# Substitutions in a nanobody modelled against ribonuclease VapC

The target is ribonuclease VapC from Actinomycetes.

Target sequence: MIIADTNVVSELMRREPDGAVVAWSEALARHEVGITAITVEEIERGIGRLPQGHRRDDLARRWQSIIDHHADGVLPYDESAARATARLLVKAEAAGRTISLADAEIAGICLALASDLATRNVKDFRDIEGLTVIDPWLT

Starting nanobody, numbered sequentially along the chain: QVQLVESGGGLVQPGGRLRLSCAASGFSFFFGIMQWYRQSPGTERELVAAIISKNGRTDYGDSVKGRFTISRDNAKTTVYLEMNSLKPEDTATYYCSALILGRDYWGRGTQVTVSS

Co-folded model of the target and the binder:
């Protein structure tokens, strides 16, 4: 399974998403891609911050079409994910690296599920032990 | 591949009725959001109605609320737009749209003209 980071999901929600990201997503079977609860919070918070209007409503419908498609549900931030997140944060701090809590939590879910991460921000994740990172913007 | 084919457009007098149909294929009709948009010359496309295929919830543009009804027939994989109390300002090309995994797919459109 491949877990899509918030920036990958956000790109697919654009009216004119990057062609490489679209091709990448179309090459995968639908059950092979997961979305985390962390991404749900981030996207819904981002939509909720937009002024009322047609753009906000359009993004909300696009988001609904993505979340409804996940028959197995959203991937939770559970105890296994939390333990993995704590370990990677301690390692990042010891190495003098900054990673946001949201990114660390997404990575922790990936590690707990032995799953790869798709993201634009490869540099933010590349040094996390045991995590394979995929950049959908590149072929 | 996703295909959306509209039908049922035409010329109608003010106060009249029309029923548009959109036959859908090439995707799981249970998943996605089916929509009707319209566009008059010189304007941007505007949302007319949407129906979430999974749970049947509907949404309507303010100018058509109470007059238009979106519905679906899962067995025929078809979405309908029942248009009542038509006004000259409803004159437009009406497009069927599917939102699938955040992306739009469009039909070719059908013309509705409301004129005396």
């Amino acid at each position: 399974m491949i877990i899509a980071d918030t920036n990958v999901v956000s790109e697919l929600m654009r009216r004119e998403p990057d062609g490489a990201v679209v091709a990448w997503s179309e090459a995968l079977a639908r059950h092979e891609v997961g979305i985390t609860a962390i991404t749900v919070e981030e996207i819904e918070r981002g939509i909720g911050r937009l002024p009322q209007g047609h753009r906000r409503d359009d993004l909300a419908r696009r988001w609904q079409s993505i979340i409804d498609h996940h028959a197995d549900g959203v991937l939770p931030y559970d105890e296994s994910a939390a333990r993995a997140t704590a370990r990677l944060l301690v390692k990042a701090e010891a190495a003098g690296r900054t990673i946001s809590l949201a990114d660390a939590e997404i990575a922790g879910i990936c590690l707990a599920l032995a799953s790869d991460l798709a993201t634009r921000n490869v540099k933010d994740f590349r040094d996390i032990e045991g995590l394979t990172v995929i950049d959908p913007w590149l072929t | 591949q996703v295909q959306l084919v509209e039908s049922g457009g035409g010329l109608v007098q003010p106060g009249g009725r029309l029923r548009l149909s959109c036959a859908a294929s090439g995707f799981s009709f249970f998943f996605g959001i089916m929509q009707w948009y319209r566009q008059s010359p010189g304007t941007e496309r505007e949302l007319v109605a949407a129906i979430i295929s999974k749970n049947g919830r509907t949404d309507y543009g303010d100018s058509v609320k109470g007059r238009f009804t979106i519905s679906r027939d899962n067995a025929k994989t078809t979405v309908y737009l029942e248009m009542n109390s038509l006004k000259p300002e409803d004159t437009a090309t009406y497009y069927c749209s599917a939102l699938i995994l955040g992306r739009d797919y469009w039909g070719r459109g059908t013309q509705v003209t409301v004129s005396s």

All structures and binding changes here come from computational predictions for each variant, not from measurements.

## CDR3 beside the target's H69

The first step is L101→I, at a CDR3 leucine that rests against the target's H69. The predicted interaction suffers, and the starting design remains the baseline. The model cannot place this variant reliably, so its contacts are unknown. Isoleucine branches closer to the backbone than leucine does, which may be awkward here.

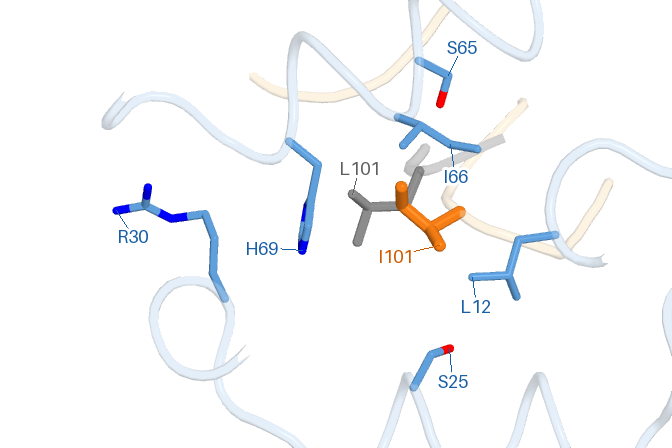
L101→I near the target's S65, I66 and H69, with the old side chain in gray, the new one in orange and target residues in blue. The close-ups each come from a single predicted structure, whose polar contacts are dashed; only those that persist from model to model count as bonds in the text.

L101→F puts an aromatic ring in place of the same leucine next to H69. Introduced into the baseline, it produces a predicted loss in binding and is dropped. The binding geometry is again uncertain, but the two results suggest little room for a wider or stiffer side chain.

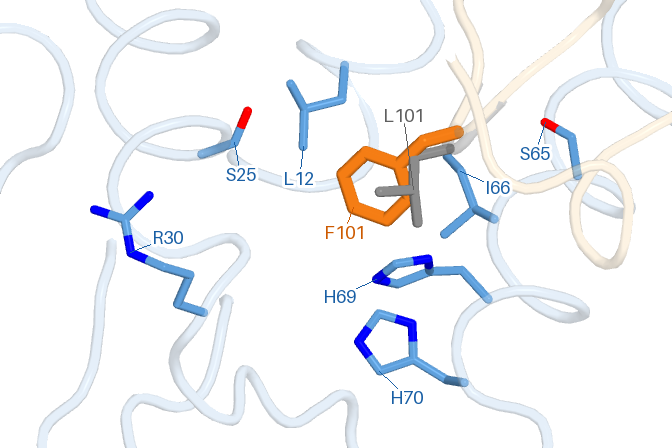
L101→F with the target's S65, I66, H69 and H70.

Next comes I100→V + L101→I + R103→F. The binder's I100 only grazes the target's S65, L101 meets H69, and R103 lies against V22 and E26, forming a salt bridge with the latter. The combination greatly loosens predicted binding and is set aside. No dependable structure emerges. Phenylalanine cannot form the salt bridge, but L101→I is already unfavorable alone, and the loss cannot be divided among the three.

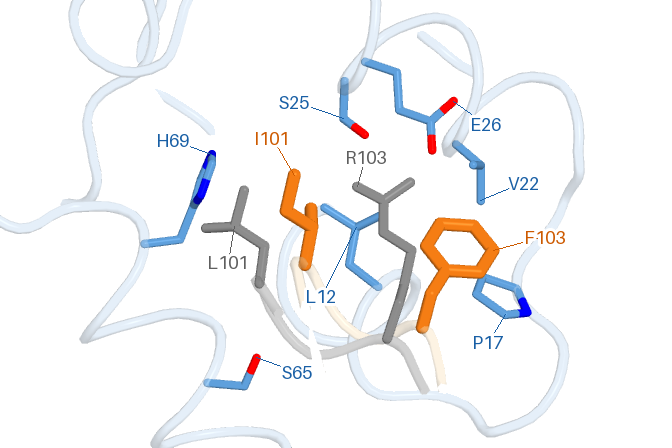
R103→F and L101→I among target residues including V22, E26 and H69.

## Around the target's R61

Q35→F replaces a CDR1 glutamine that hydrogen-bonds to the target's R61. The modelled interaction suffers badly, so Q35 stays. The variant has no trustworthy placement on the target. A phenyl ring lacks glutamine's hydrogen-bond acceptor and takes more space, so it probably removes a partner of R61 and may crowd it too.

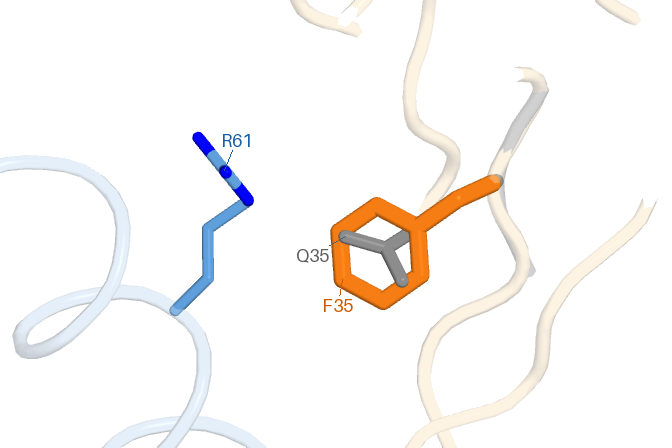
Q35→F beside the target's R61, with the variant laid onto the earlier design's pose.

D59→E lengthens a CDR2 aspartate that has no consistent contact with the target. The substitution produces a predicted gain in binding and becomes the baseline. E59 lies against R61 and forms a salt bridge with it. The extra methylene probably brings the carboxylate within easier reach of the arginine.

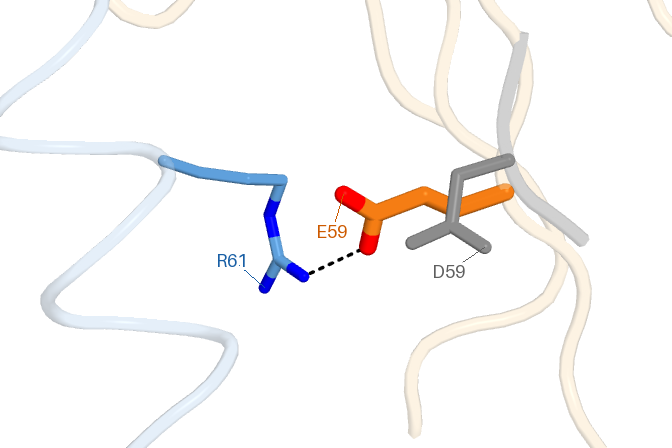
D59→E and the target's R61.

## Along the helix from Q64 to H69

I52→V shortens a CDR2 side chain that leans on the target's Q64. Predicted binding is essentially preserved, and the baseline keeps I52. V52 gives up Q64 and only brushes D68, while the binder's F31 picks up contact with D68. These small changes may offset each other.

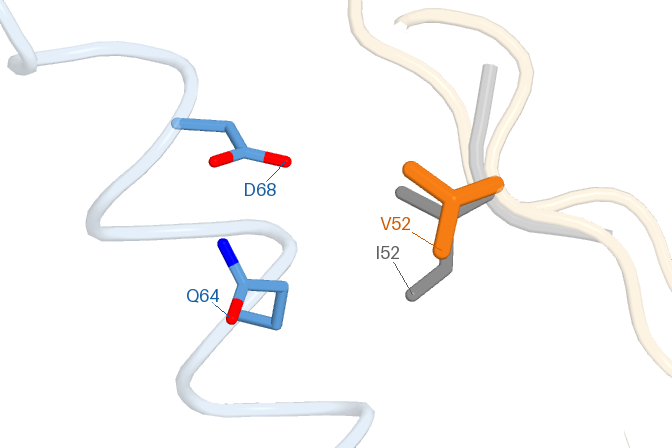
I52→V with the target's Q64 and D68.

I100→H changes the CDR3 residue that sits just within reach of the target's S65. The computed interaction suffers, and the substitution is not kept. H100 makes only glancing contact with S65 and H69, while the binder loses packing between L47 and R61, K54 and D68, and L99 and S65. Such scattered losses suggest that I100 helps shape the loop or seat the binder.

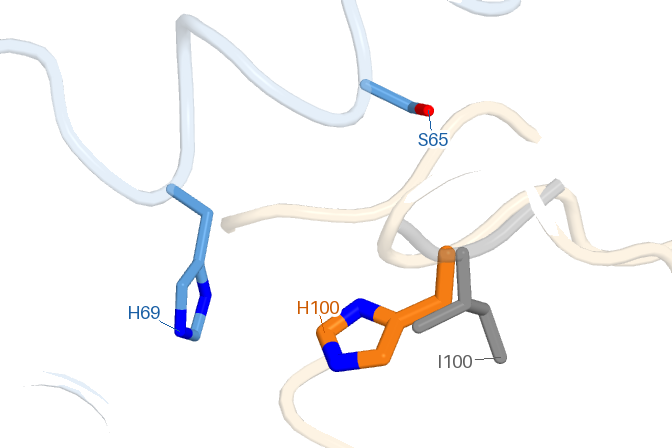
I100→H near the target's S65 and H69.

L101→A trims the leucine against H69 to a methyl group. It produces a predicted gain in binding and joins E59 in the baseline. A101 still touches H69, although the binder's F31 no longer does. Taken with the isoleucine and phenylalanine results, this suggests a tight spot where a small side chain lets CDR3 settle against the helix.

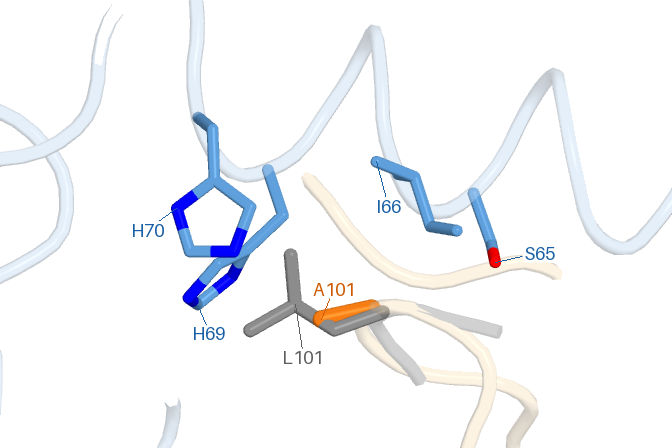
L101→A with the target's S65, I66, H69 and H70.

## CDR1 and CDR2 across R30, R61 and D68

The next step is F31→Y + I52→S + A101→L. In the baseline, F31 contacts the target's R30 and D68, I52 contacts Q64, and A101 contacts H69. Together the substitutions loosen modelled binding, and none is carried forward. Y31 shifts to H69, S52 scarcely reaches D68, and L101 touches H69, while framework residue Y37 gains a hydrogen bond to R61. Restoring leucine undoes a favorable substitution and may account for some of the loss, but the other two are not tested separately.

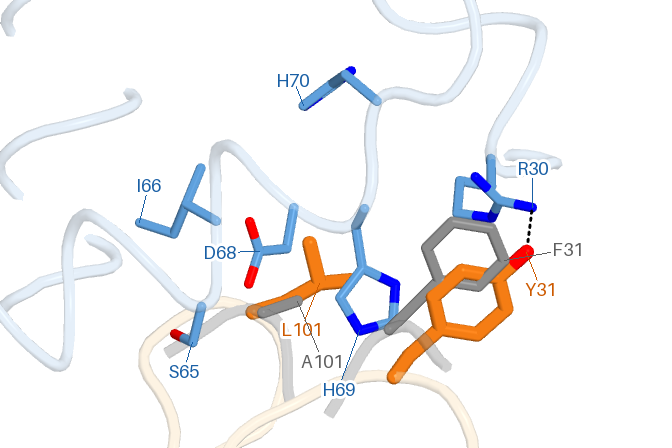
A101→L and F31→Y among target residues including R30, D68 and H69.

F31→L + I52→E + S53→V alters the phenylalanine on R30 and D68, the isoleucine on Q64, and a CDR2 serine with no lasting target contact. The predicted interaction benefits, and all three enter the baseline. L31 keeps the contact with R30, E52 lies against both Q64 and D68, and V53 makes no regular contact. The binder's K54 gains a salt bridge to D68, while E59 loses its packing on R61 but keeps its salt bridge.

E52 brings a negative charge close to D68, which would normally be a cost. The nearby K54 may compensate, and its new salt bridge is a plausible source of the gain, though no single substitution can be credited.

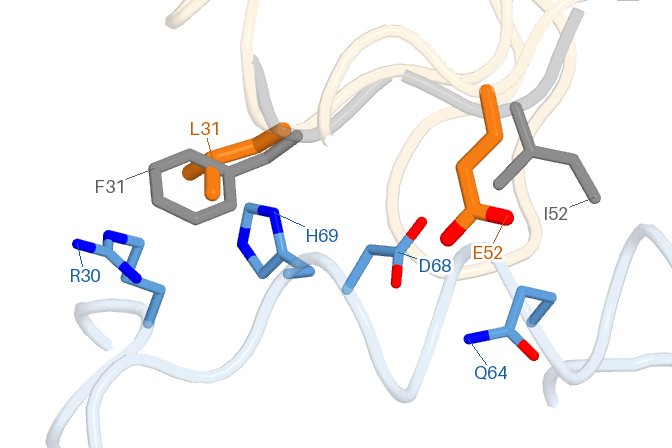
F31→L and I52→E with the target's R30, Q64, D68 and H69.

E59→K reverses the charge of a residue that pairs with the target's R61 but also sits near the acidic D57. It produces a loss in computed binding, so E59 stays. K59 hardly touches D57 and cannot pair with R61. The binder's E52 and K54 also lose their contacts with D68, including the salt bridge. Complementing R61 seems to matter more than avoiding the like charge of D57.

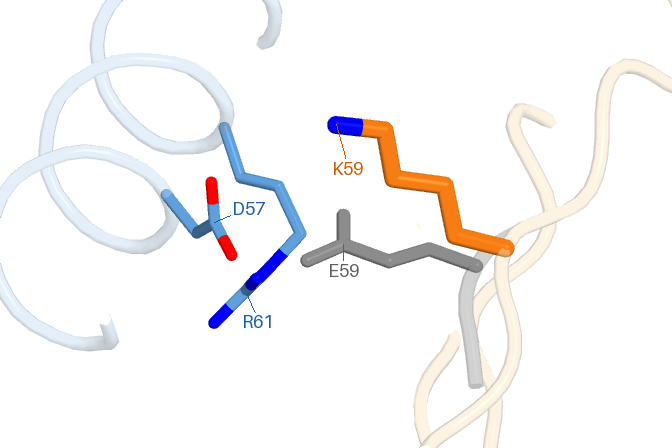
E59→K with the target's D57 and R61.

L31→W enlarges the CDR1 residue resting on the target's R30. The substitution loosens predicted binding, and the baseline is unchanged. W31 still lies against R30, so the contacts do not explain the result. The indole adds bulk without finding another partner.

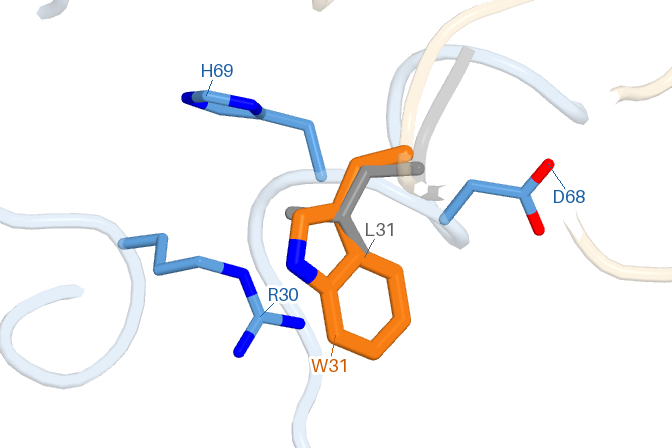
L31→W near the target's R30, D68 and H69.

L31→D + I33→V + E52→G changes the leucine on R30, a CDR1 isoleucine that spans R61, Q64 and S65, and the glutamate on Q64 and D68. The modelled interaction suffers, and the variant is set aside.

Several contacts are new. D31 forms a salt bridge with R30, touches D68 and H69, and hydrogen-bonds to H69. The binder's F30 reaches R30, and R103 hydrogen-bonds to the backbone of the target's L12 and R14. However, V33 only skims R61 and S65, G52 has no stable contact, and the K54 salt bridge to D68 disappears. The gains at the edge apparently fail to make up for thinner packing along the helix, though the individual effects are unresolved.

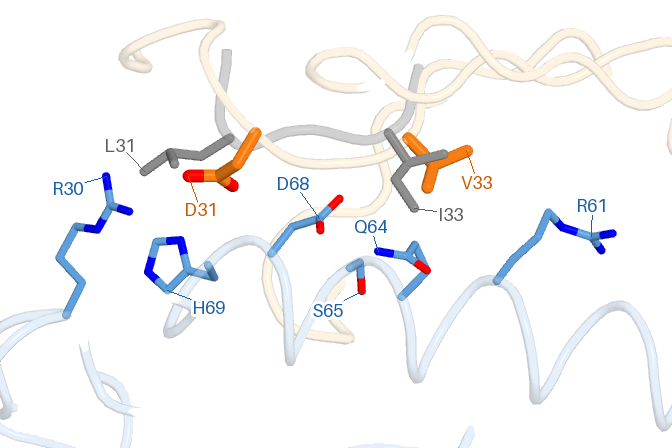
L31→D and I33→V with the target's R30, R61, Q64, S65, D68 and H69.

E52→S + E59→D + A101→L replaces the residues that meet Q64 and D68, R61, and H69, respectively. It produces a large predicted loss in binding and is not kept. S52 makes only marginal contact with D68, and L31 comes away from R30. D59 does form a salt bridge with R61 here, and L101 still touches H69, so the mere presence of a contact says little about its quality. Two of these substitutions reverse individually favorable ones, which probably contributes to the size of the loss.

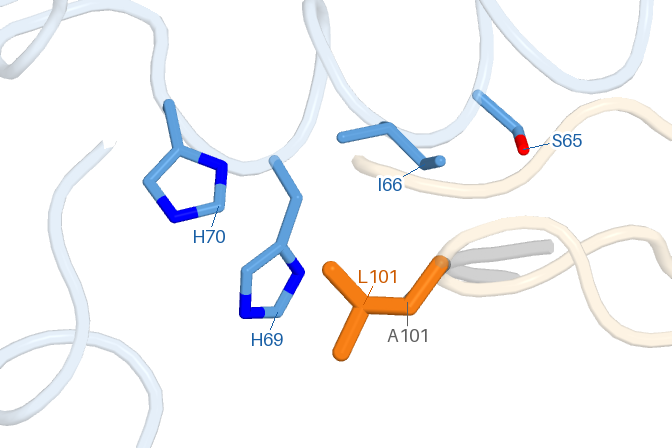
A101→L with the target's S65, I66, H69 and H70.

## The CDR3 backbone at R62 and S65

G102→M adds a side chain to a glycine whose backbone hydrogen-bonds to the target's R62 and S65. The substitution sharply loosens predicted binding, and G102 stays. M102 reaches L12 and E26, but both hydrogen bonds from this position are gone, and the backbone of A101 bonds to S65 instead. Glycine probably allows a close approach or a loop conformation that methionine cannot match.

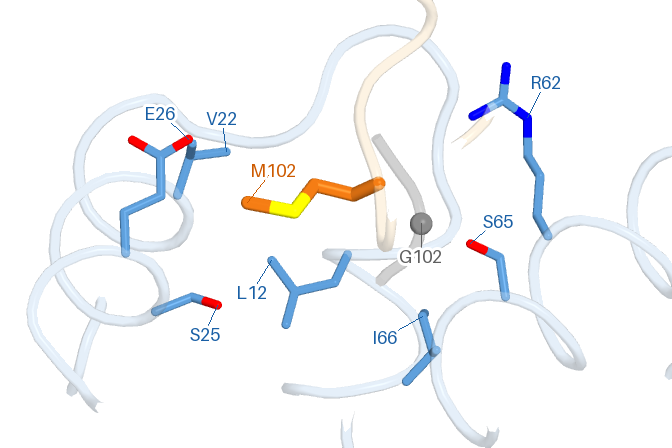
G102→M among target residues including L12, E26, R62 and S65.

## The resulting interface

The best design carries F31→L + I52→E + S53→V + D59→E + L101→A. Its predicted binding is far better than that of the starting nanobody, and its interface is modelled with confidence.

Final sequence: QVQLVESGGGLVQPGGRLRLSCAASGFSFFLGIMQWYRQSPGTERELVAAIEVKNGRTEYGDSVKGRFTISRDNAKTTVYLEMNSLKPEDTATYYCSALIAGRDYWGRGTQVTVSS

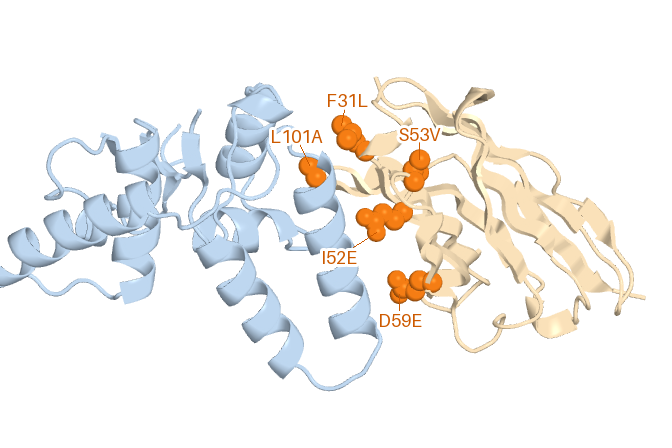
The whole final complex, with the target in pale blue, the binder in pale orange and the side chains that differ from the start as orange spheres.

The predictions favor a binder built around the target's helical stretch from R61 to H69. R61 takes a hydrogen bond from Q35, a salt bridge from E59, and nonpolar packing from I33, L47 and L99. Glutamate is the best of the residues tried at 59, and both lysine there and phenylalanine at 35 are disfavored.

In CDR3, the predictions favor a small residue at 101 against H69, glycine at 102 for backbone bonds to R62 and S65, and isoleucine over histidine at 100. Larger side chains at 101 or 102 are best avoided. D104 supplies a salt bridge to R62 throughout the comparison of start and finish, although it is never varied. R103 ends up against P17, so its initial pairing with E26 appears dispensable.

Toward R30 and D68, the favored arrangement has leucine rather than tryptophan at 31, E52 lying across Q64 and D68, and K54 pairing with D68. The support for E52 and V53 comes only from a combined step. Variants that shrink position 52 to serine or glycine all fare worse, though always alongside other substitutions. Overall, the predictions favor close packing and charge pairing along the helix over extra contacts at its margins.